Mutations in an antibody Fv directed at a Thermoprotei nucleotidyl transferase

The target was a polymerase nucleotidyl transferase domain-containing protein from Thermoprotei.

Target sequence: MSWEYLKRKWEERKEILKNARQYVKLIKEICVKKIDPDCRVILFGSIARGNYRIDSDIDVLIITDKAKSVWDKANIEVIIERELNIGDPFEFHIVNKNEYENWYKKFIDIYEEF

Starting Fv, numbered sequentially along each chain: VH: QVQLQESGPGLVKPSETLSLTCTVSGFNYKTDSIHWVRQAPGKGLEWLGVIDGSGETSYNTPFTSRLTISVDTSKNQFSLKLSSVTAADTAVYYCARTELGGIEHWGQGTLVTVSS VL: EIVLTQSPDFQSVTPKEKVTITCRASQSNGLLLHWYQQKPDQSPKLLIKHANILQSGIPSRFSGSGSGTDFTLTINSLEAEDAATYYCQQNYNDLYTFGQGTKLEIK

Co-folded model of the target and the binder:
């Protein structure tokens, strides 16, 4: 793996982190258009708190009742990743409404809904 | 299948208001937005503004005082009004639909000439 | 407010040659830059989304690269039908900006 390749991927990562909200807006558009017109998309974690580092992830919560099984969640993530040609630094958390109410809603402190 | 058709007068007098209509078939008011883009003869593309299905607009900065974009949902029609025109507003005017991040579907364009 | 500056403004090119067009943004918007082709008397056509995603029906000789402020459109083996004007475009906070265009002619 060449140094030039790694440097380019590092530069891309930095630019994506700086523009995380523009990407999350596109993720919401994909969710509504291709997955579930009633999906909710929430940005949380260090990006939402405003204290991220260069090695941080972009934590994106996607709430949809189309996410019933582990296979449904994996497929939803693949759809989003392929449409935007993204992966690093995004971390997708794909849940149904019940999982959101029972787990994520209780532990998310600072967030931005799209 | 999405189709877009611009229509309006081809000639407008200086100081008057340019008024165009874009008729759109297959528009999804929940997900889609309509752009207006113009191109002066022999010149590049100039973005004017966008309207979404809820009627929310964004205008290019030089046009904020003269431009109004609106929608009539009962007719699937989008309108552009540009006030106080001059010869500099002579251009081909396009309406176009955004799908996912890019401006993917364009109308054929309509030429508007500003001349006395 | 993003300003997009393309280079060159004009290029006359022999078929089968590799062509490179650059777009420089005044500020970064990640990889969220798009490329369009406009042939004479035609509407623009989207070629590439998000710096490097080739659109359906676009020949594989077209490719895009770059991030941040420096982006490139490449045509690896120019065909006569590629004579057109090429534009880059970005959007930021629902404001959309086109570059000034690059006109390609075939010798």
């Amino acid at each position: 793996m060449s140094w030039e390749y790694l440097k380019r991927k590092w530069e891309e990562r930095k630019e994506i982190l700086k523009n995380a909200r523009q990407y999350v807006k596109l993720i919401k558009e994909i969710c509504v258009k291709k997955i579930d017109p009633d999906c909710r998309v929430i940005l949380f974690g260090s990006i939402a708190r405003g204290n991220y580092r260069i090695d941080s992830d972009i934590d994106v919560l996607i709430i949809t009742d189309k996410a019933k099984s582990v296979w449904d969640k994996a497929n939803i993530e693949v759809i989003i990743e392929r449409e935007l040609n993204i992966g690093d630094p995004f971390e997708f958390h794909i849940v149904n409404k019940n999982e959101y109410e029972n787990w994520y809603k209780k532990f998310i402190d600072i967030y931005e809904e799209f | 299948q999405v189709q877009l058709q611009e229509s309006g007068p081809g000639l407008v007098k200086p100081s008057e208001t340019l008024s165009l209509t874009c008729t759109v078939s297959g528009f999804n008011y929940k997900t889609d937005s309509i752009h207006w883009v113009r191109q002066a003869p022999g010149k590049g593309l100039e973005w004017l503004g966008v309207i979404d299905g809820s009627g929310e607009t964004s205008y290019n900065t030089p046009f904020t005082s003269r431009l109004t974009i609106s929608v009539d949902t009962s007719k699937n029609q989008f309108s552009l009004k540009l006030s106080s025109v001059t010869a500099a507003d002579t251009a081909v005017y396009y309406c176009a639909r955004t799908e996912l991040g890019g401006i993917e579907h364009w109308g054929q364009g309509t030429l508007v000439t500003v001349s006395s | 407010e993003i300003v997009l500056t393309q280079s060159p403004d004009f290029q006359s090119v022999t078929p089968k040659e590799k062509v490179t067009i650059t777009c420089r943004a005044s500020q970064s918007n990640g990889l969220l830059l798009h490329w369009y082709q406009q042939k004479p008397d035609q509407s623009p056509k989207l070629l590439i989304k998000h710096a490097n995603i080739l659109q359906s029906g676009i020949p594989s000789r077209f490719s895009g690269s770059g991030s941040g402020t420096d982006f490139t459109l490449t045509i690896n083996s120019l065909e006569a039908e590629d004579a057109a004007t090429y534009y880059c475009q970005q959007n930021y906070n629902d404001l959309y900006t086109f570059g000034q265009g690059t006109k390609l002619e075939i010798k």

All structures and effects on binding described here were predicted by a model, and none was measured in a laboratory.

The first candidate combined light S28Y, G30F and Y92R, and was predicted to impair binding severely relative to the starting design, the initial reference. Light S28 had hydrogen-bonded to target E15 and N19, light G30 had grazed that helix, and light Y92 had rested against target Q22. The mutant could not be placed reliably, perhaps because its new rings crowded the helix.

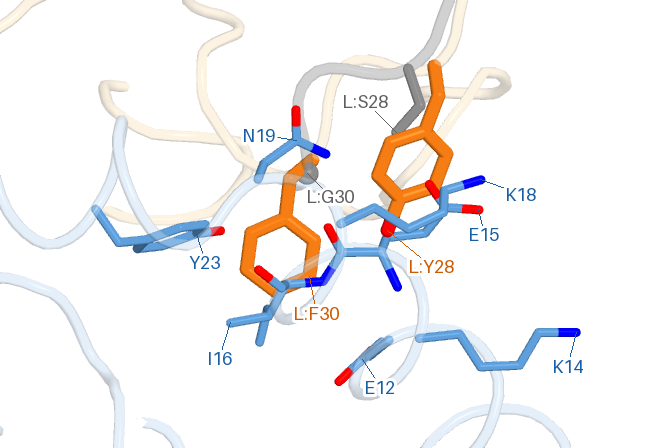
Light S28Y and G30F are overlaid on the reference pose near target E15, N19 and Y23, with old side chains gray, new ones orange and target residues blue. Here and below, any dashes link polar atoms that lie close in one sampled model; the description keeps to bonds found in a majority of the models.

Heavy R97Y with light K49H was also predicted to impair binding greatly. Heavy R97 had lain near the like-charged target K33, while light K49, in the framework, had made no lasting contact. Removing a possible repulsion nevertheless gave no dependable pose, which these contacts did not explain.

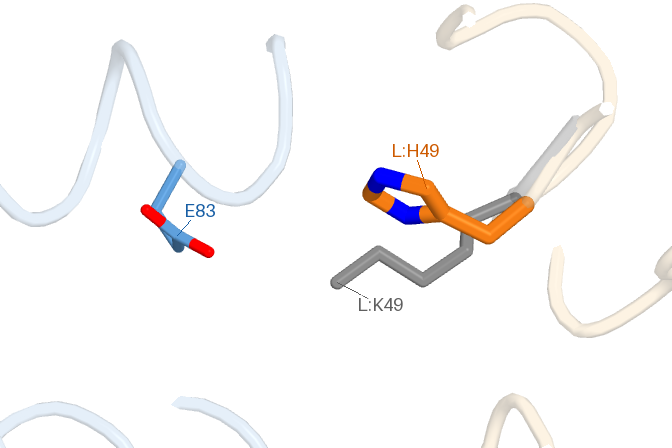
Light K49H is overlaid on the reference pose near target E83.

For light S28A, L32V and Y92W, the prediction was a large impairment. Alanine could not retain the serine's hydrogen bonds to target E15 and N19, and valine had less reach than the leucine that had met target Q22, Y23 and L26. Either loss may have mattered, but the modelled complex was too uncertain to interpret.

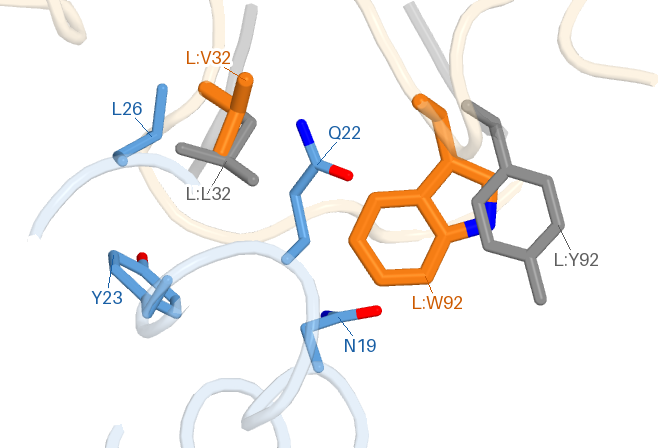
Light L32V and Y92W are shown with target N19, Q22, Y23 and L26.

A candidate carrying heavy I103L with light N29V and D94G was predicted to impair binding sharply, and had no well-defined pose. Of the original residues, only light D94 had made a firm contact, a salt bridge to target K25. Its removal was a plausible cause, though not an isolated one.

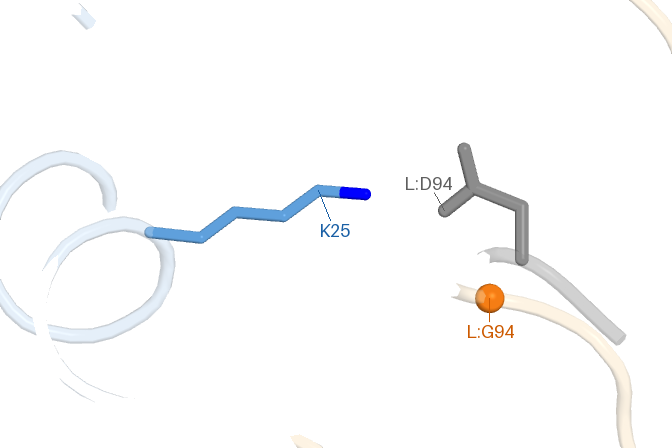
Light D94G is overlaid on the reference pose beside target K25.

Heavy T31V with light L31R and L32F was predicted to improve binding greatly, and this candidate became the reference. Heavy T31 had lain against target K33 alone, whereas valine also covered K28, E29 and V32, a stretch whose hydrocarbon surfaces probably suited a nonpolar residue. Light F32 kept the leucine's contacts with target Q22 and Y23 and exchanged L26 for N19. Light R31 only skimmed the target, where leucine had engaged E12, I16 and Y23. The backbone of heavy L100 gained a hydrogen bond to target E29, although some light-chain hydrogen bonds disappeared. No single mutation could be credited.

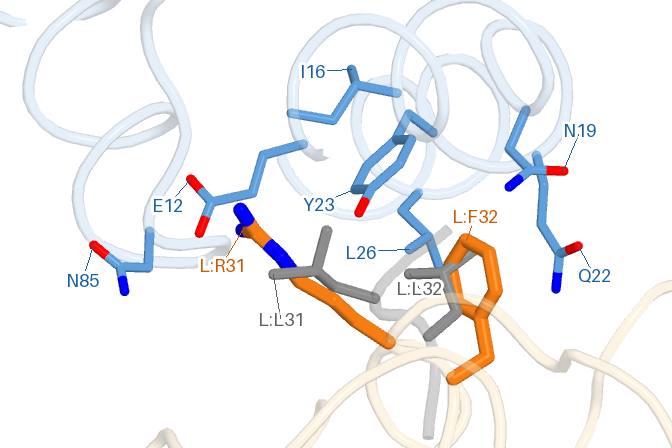
Light L32F and L31R are shown with target E12, I16, N19, Q22, Y23 and L26.

Adding heavy S54D and E99Y was predicted to improve binding further, and both were carried into a new reference. Heavy position 54 had no stable contact before or after. In CDR-H3, heavy E99 had formed a salt bridge with target K33 while lying near the like-charged E29. Tyrosine instead spread across target E29, K33, K34 and E83 and hydrogen-bonded to E83, while heavy L100 reached target L84. A neutral ring plausibly suited this patch of mixed charges, although E99Y was not tested alone.

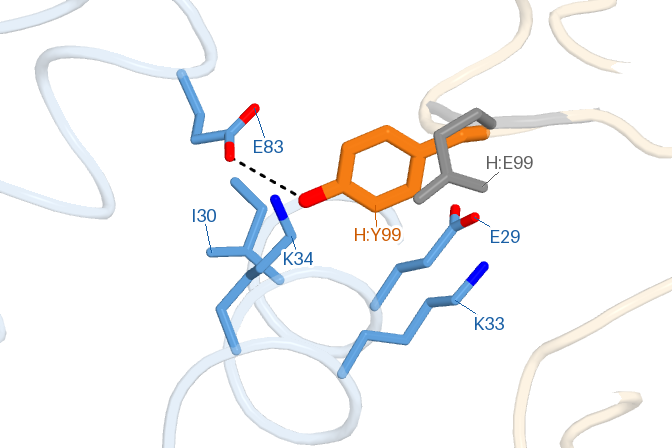
Heavy E99Y is shown with target E29, I30, K33, K34 and E83.

Heavy E104A with light Y92F was predicted to impair binding severely. The Fv adopted a different pose, with light F92 against target K33, whereas the tyrosine had hydrogen-bonded to target N19. Heavy position 104 had no persistent contact in either design, so any contribution from it was presumably indirect.

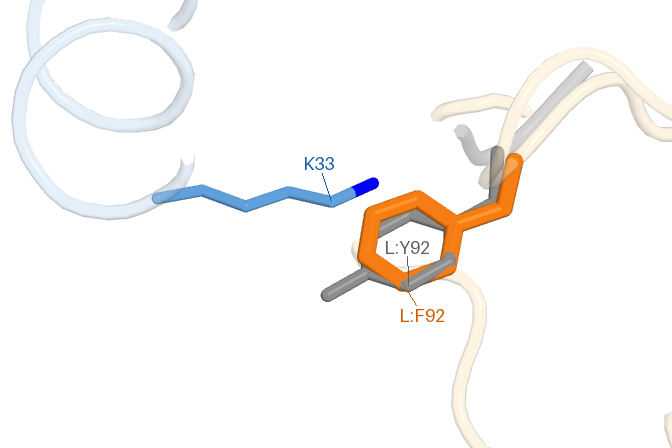
Light Y92F is shown near target K33, with the reference Fv overlaid on the new pose.

The combination of heavy I103F and E104A with light Y92F likewise gave a large predicted impairment. Here light F92 stayed against target N19, without the hydrogen bond, and neither heavy position engaged the target. So small a change in contacts did not readily explain the loss.

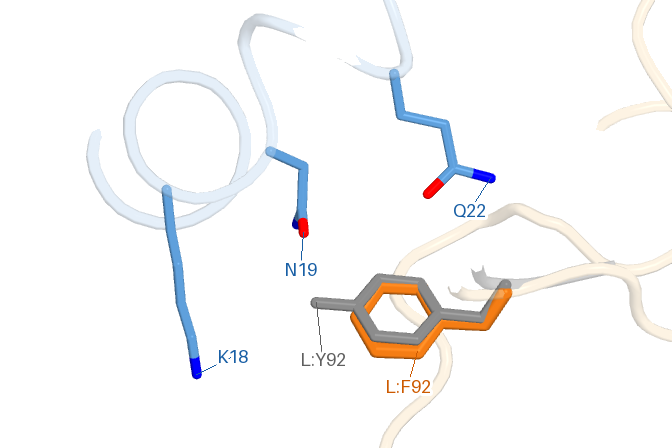
Light Y92F is shown with target K18, N19 and Q22.

Heavy Y99E, together with light F32I and N93L, was predicted to impair binding greatly. The restored glutamate only brushed target E29 and K33, and heavy L100 withdrew from target L26 and L84. Light I32 no longer reached target N19, while light L93 preserved the backbone hydrogen bond to target Q22. The loss of one or both aromatic rings seemed the likeliest cause.

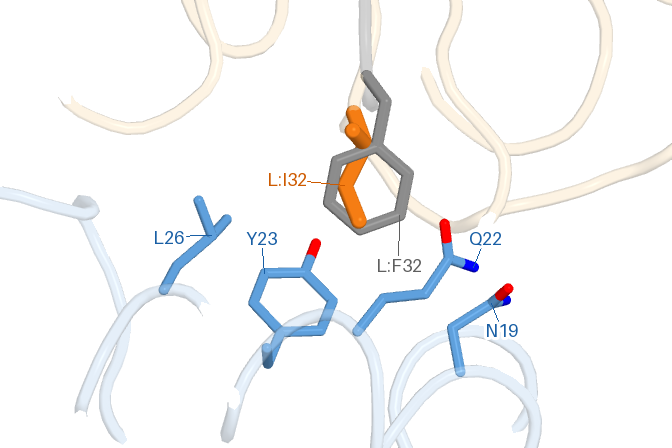
Light F32I is shown with target N19, Q22, Y23 and L26.

With heavy Y29R and I103F and light Y92F, predicted binding was essentially unchanged, and the reference was retained. Neither heavy position made a stable contact. Light F92 gave up the hydrogen bond to target N19 but lay against both N19 and Q22. Since I103F and Y92F were tolerated here, the earlier losses pointed by inference to heavy E104A.

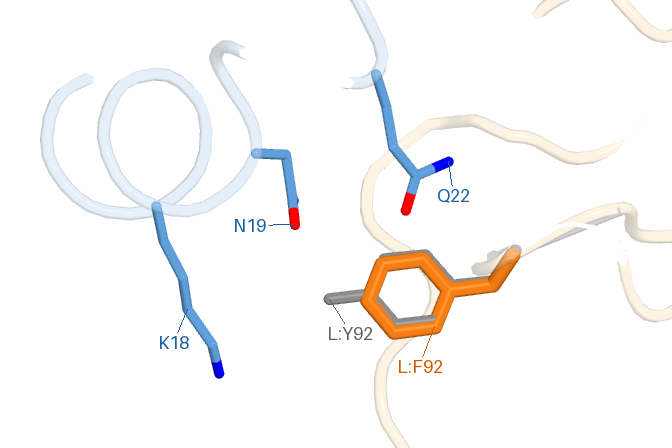
Light Y92F appears beside target K18, N19 and Q22.

Heavy K30Y with light S28R and F32S was predicted to impair binding severely, leaving no credible pose. Heavy K30 had formed a salt bridge with target D38 and a hydrogen bond to the P37 backbone, light S28 had bonded to target E15, and light F32 had covered target N19, Q22 and Y23. Anchors on both chains were probably lost together.

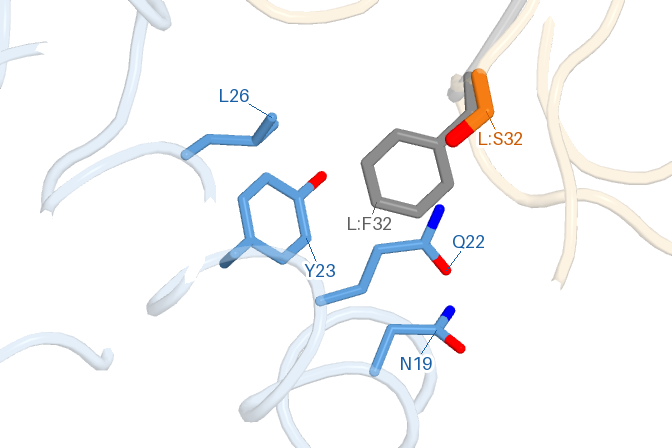
Light F32S is overlaid on the reference pose with target N19, Q22, Y23 and L26.

Light G30L and Y92F left predicted binding about the same and were not kept. Leucine pressed against target E15 and N19, which glycine had scarcely reached, and light F92 again traded its hydrogen bond for contact with target Q22. Light R31 lost its bond to target Y23, and light F32 its contact with target N19. Gains and losses apparently balanced.

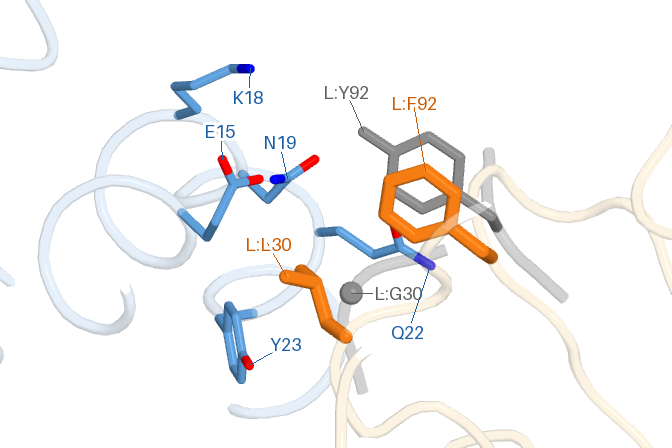
Light Y92F and G30L are shown with target E15, K18, N19, Q22 and Y23.

Heavy V31L and Y99F were predicted to impair binding greatly. Leucine kept contact with target V32 but not with E29 or K33. Phenylalanine remained on the target helix but, lacking a hydroxyl, made no hydrogen bond to target E83 and no longer lay against it. Heavy K30 also lost its bond to target P37. The compact valine, the tyrosine hydroxyl, or both therefore appeared to matter.

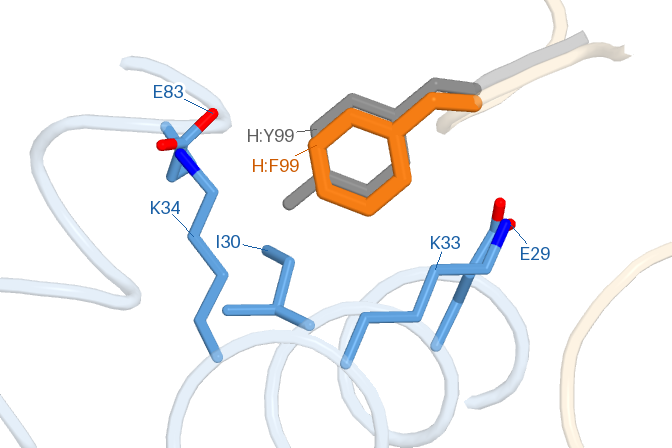
Heavy Y99F is shown with target E29, I30, K33, K34 and E83.

The reversions heavy Y99E and light R31L produced a large predicted impairment. Glutamate again made only glancing contact, and heavy L100 again left target L26 and L84, suggesting that the tyrosine helped to seat its neighbour. Light L31 lacked the arginine's hydrogen bond to target Y23, and light Y92 lost its bond to target N19.

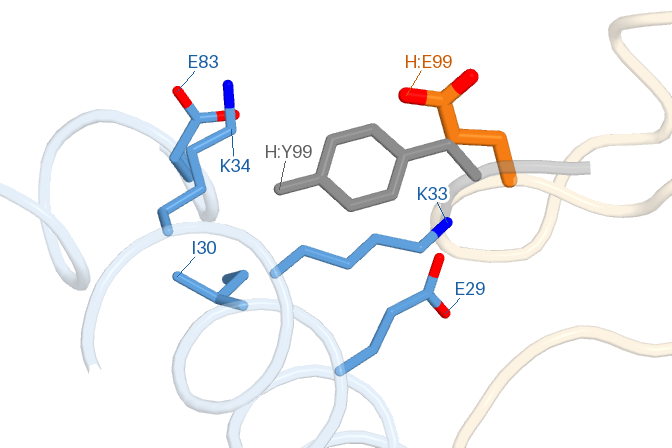
Heavy Y99E is shown with target E29, I30, K33, K34 and E83.

Light N52D, I53D and Y92W were predicted to impair binding sharply. In CDR-L2, light I53 had rested on target L84 and N85, whereas aspartate merely approached target E83. Light position 52 stayed marginal, and light W92 met target N19 and Q22 without a hydrogen bond. Replacing a nonpolar contact with negative charge near a glutamate may have contributed.

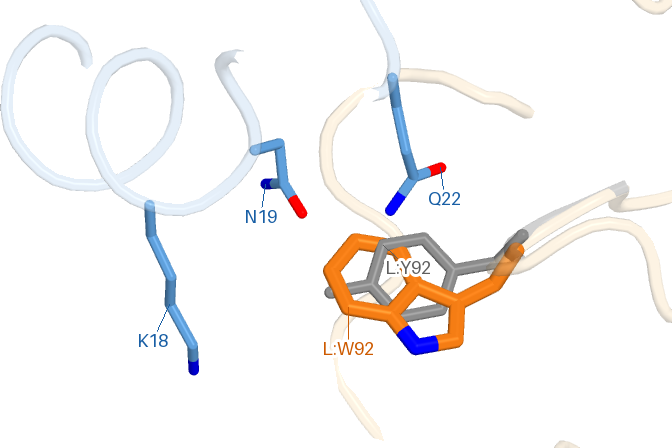
Light Y92W is shown with target K18, N19 and Q22.

A candidate with heavy R97Y and light F32W and D94Q was predicted to impair binding, though less severely. Heavy Y97 replaced a like-charge approach to target K33 with a hydrogen bond, and light W32 bonded to target Q22 while shifting from N19 to L26. However, light Q94 lost the salt bridge to target K25, and heavy L100 left target L84. The new bonds apparently did not compensate.

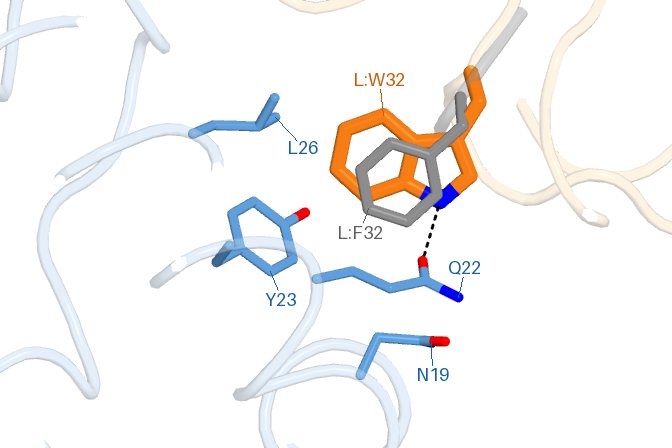
Light F32W is shown with target N19, Q22, Y23 and L26.

Heavy T98N with light Y92H was also predicted to impair binding. Histidine kept the hydrogen bond to target N19 but not the tyrosine's packing. Heavy position 98 remained peripheral, yet heavy Y99 lost its hold on target E83, and heavy L100 on target L84, possibly through a shift in CDR-H3.

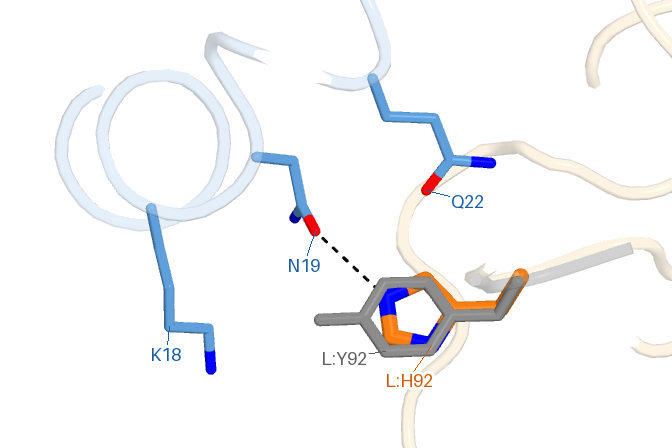
Light Y92H is shown with target K18, N19 and Q22.

Heavy V31T and light R31L, both reversions, were predicted to impair binding greatly, and no trustworthy pose emerged. They put a hydroxyl where valine had met target E29, V32 and K33, and removed the arginine that had bonded to target Y23. At least one of the two replaced residues thus seemed important even with light F32 and heavy Y99 present.

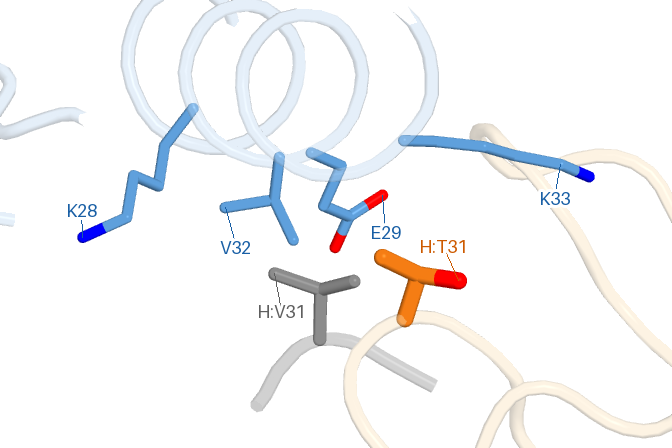
Heavy V31T is shown with target K28, E29, V32 and K33.

The best design overall was the sixth candidate, carrying heavy T31V, S54D and E99Y and light L31R and L32F. Its interface was modelled with confidence, and it was predicted to bind far better than the starting Fv.

Final sequence: VH: QVQLQESGPGLVKPSETLSLTCTVSGFNYKVDSIHWVRQAPGKGLEWLGVIDGDGETSYNTPFTSRLTISVDTSKNQFSLKLSSVTAADTAVYYCARTYLGGIEHWGQGTLVTVSS VL: EIVLTQSPDFQSVTPKEKVTITCRASQSNGRFLHWYQQKPDQSPKLLIKHANILQSGIPSRFSGSGSGTDFTLTINSLEAEDAATYYCQQNYNDLYTFGQGTKLEIK

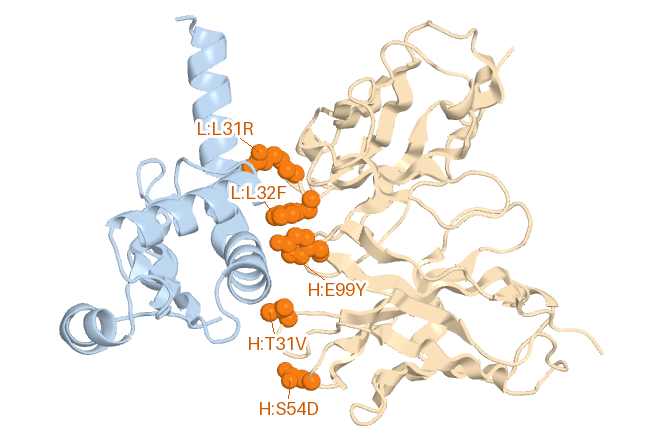
The final complex is shown with the target pale blue, the Fv pale orange and the side chains that differ from the start as orange spheres.

On the heavy chain, the predictions favored a compact nonpolar residue at position 31 against target E29, V32 and K33, and a tyrosine at 99 that spanned the charged helix face and hydrogen-bonded to target E83. Beside it, heavy L100, which was never varied, covered target L26, I30 and L84, while heavy K30 offered a positive charge to target D38. On the light chain, they favored arginine at 31 bonded to target Y23, phenylalanine at 32 over target N19, Q22 and Y23, and tyrosine or phenylalanine at 92 against target N19. A small polar residue at light 28 for target E15, a nonpolar one at light 53 for target L84, and an acid at light 94 for target K25 completed the pattern.

The predictions argued against shrinking light 32, introducing acids at light 52 and 53 or heavy 99, neutralizing light D94, and replacing heavy E104 with alanine despite its lack of contacts. Because every candidate combined mutations, each of these preferences remained an inference.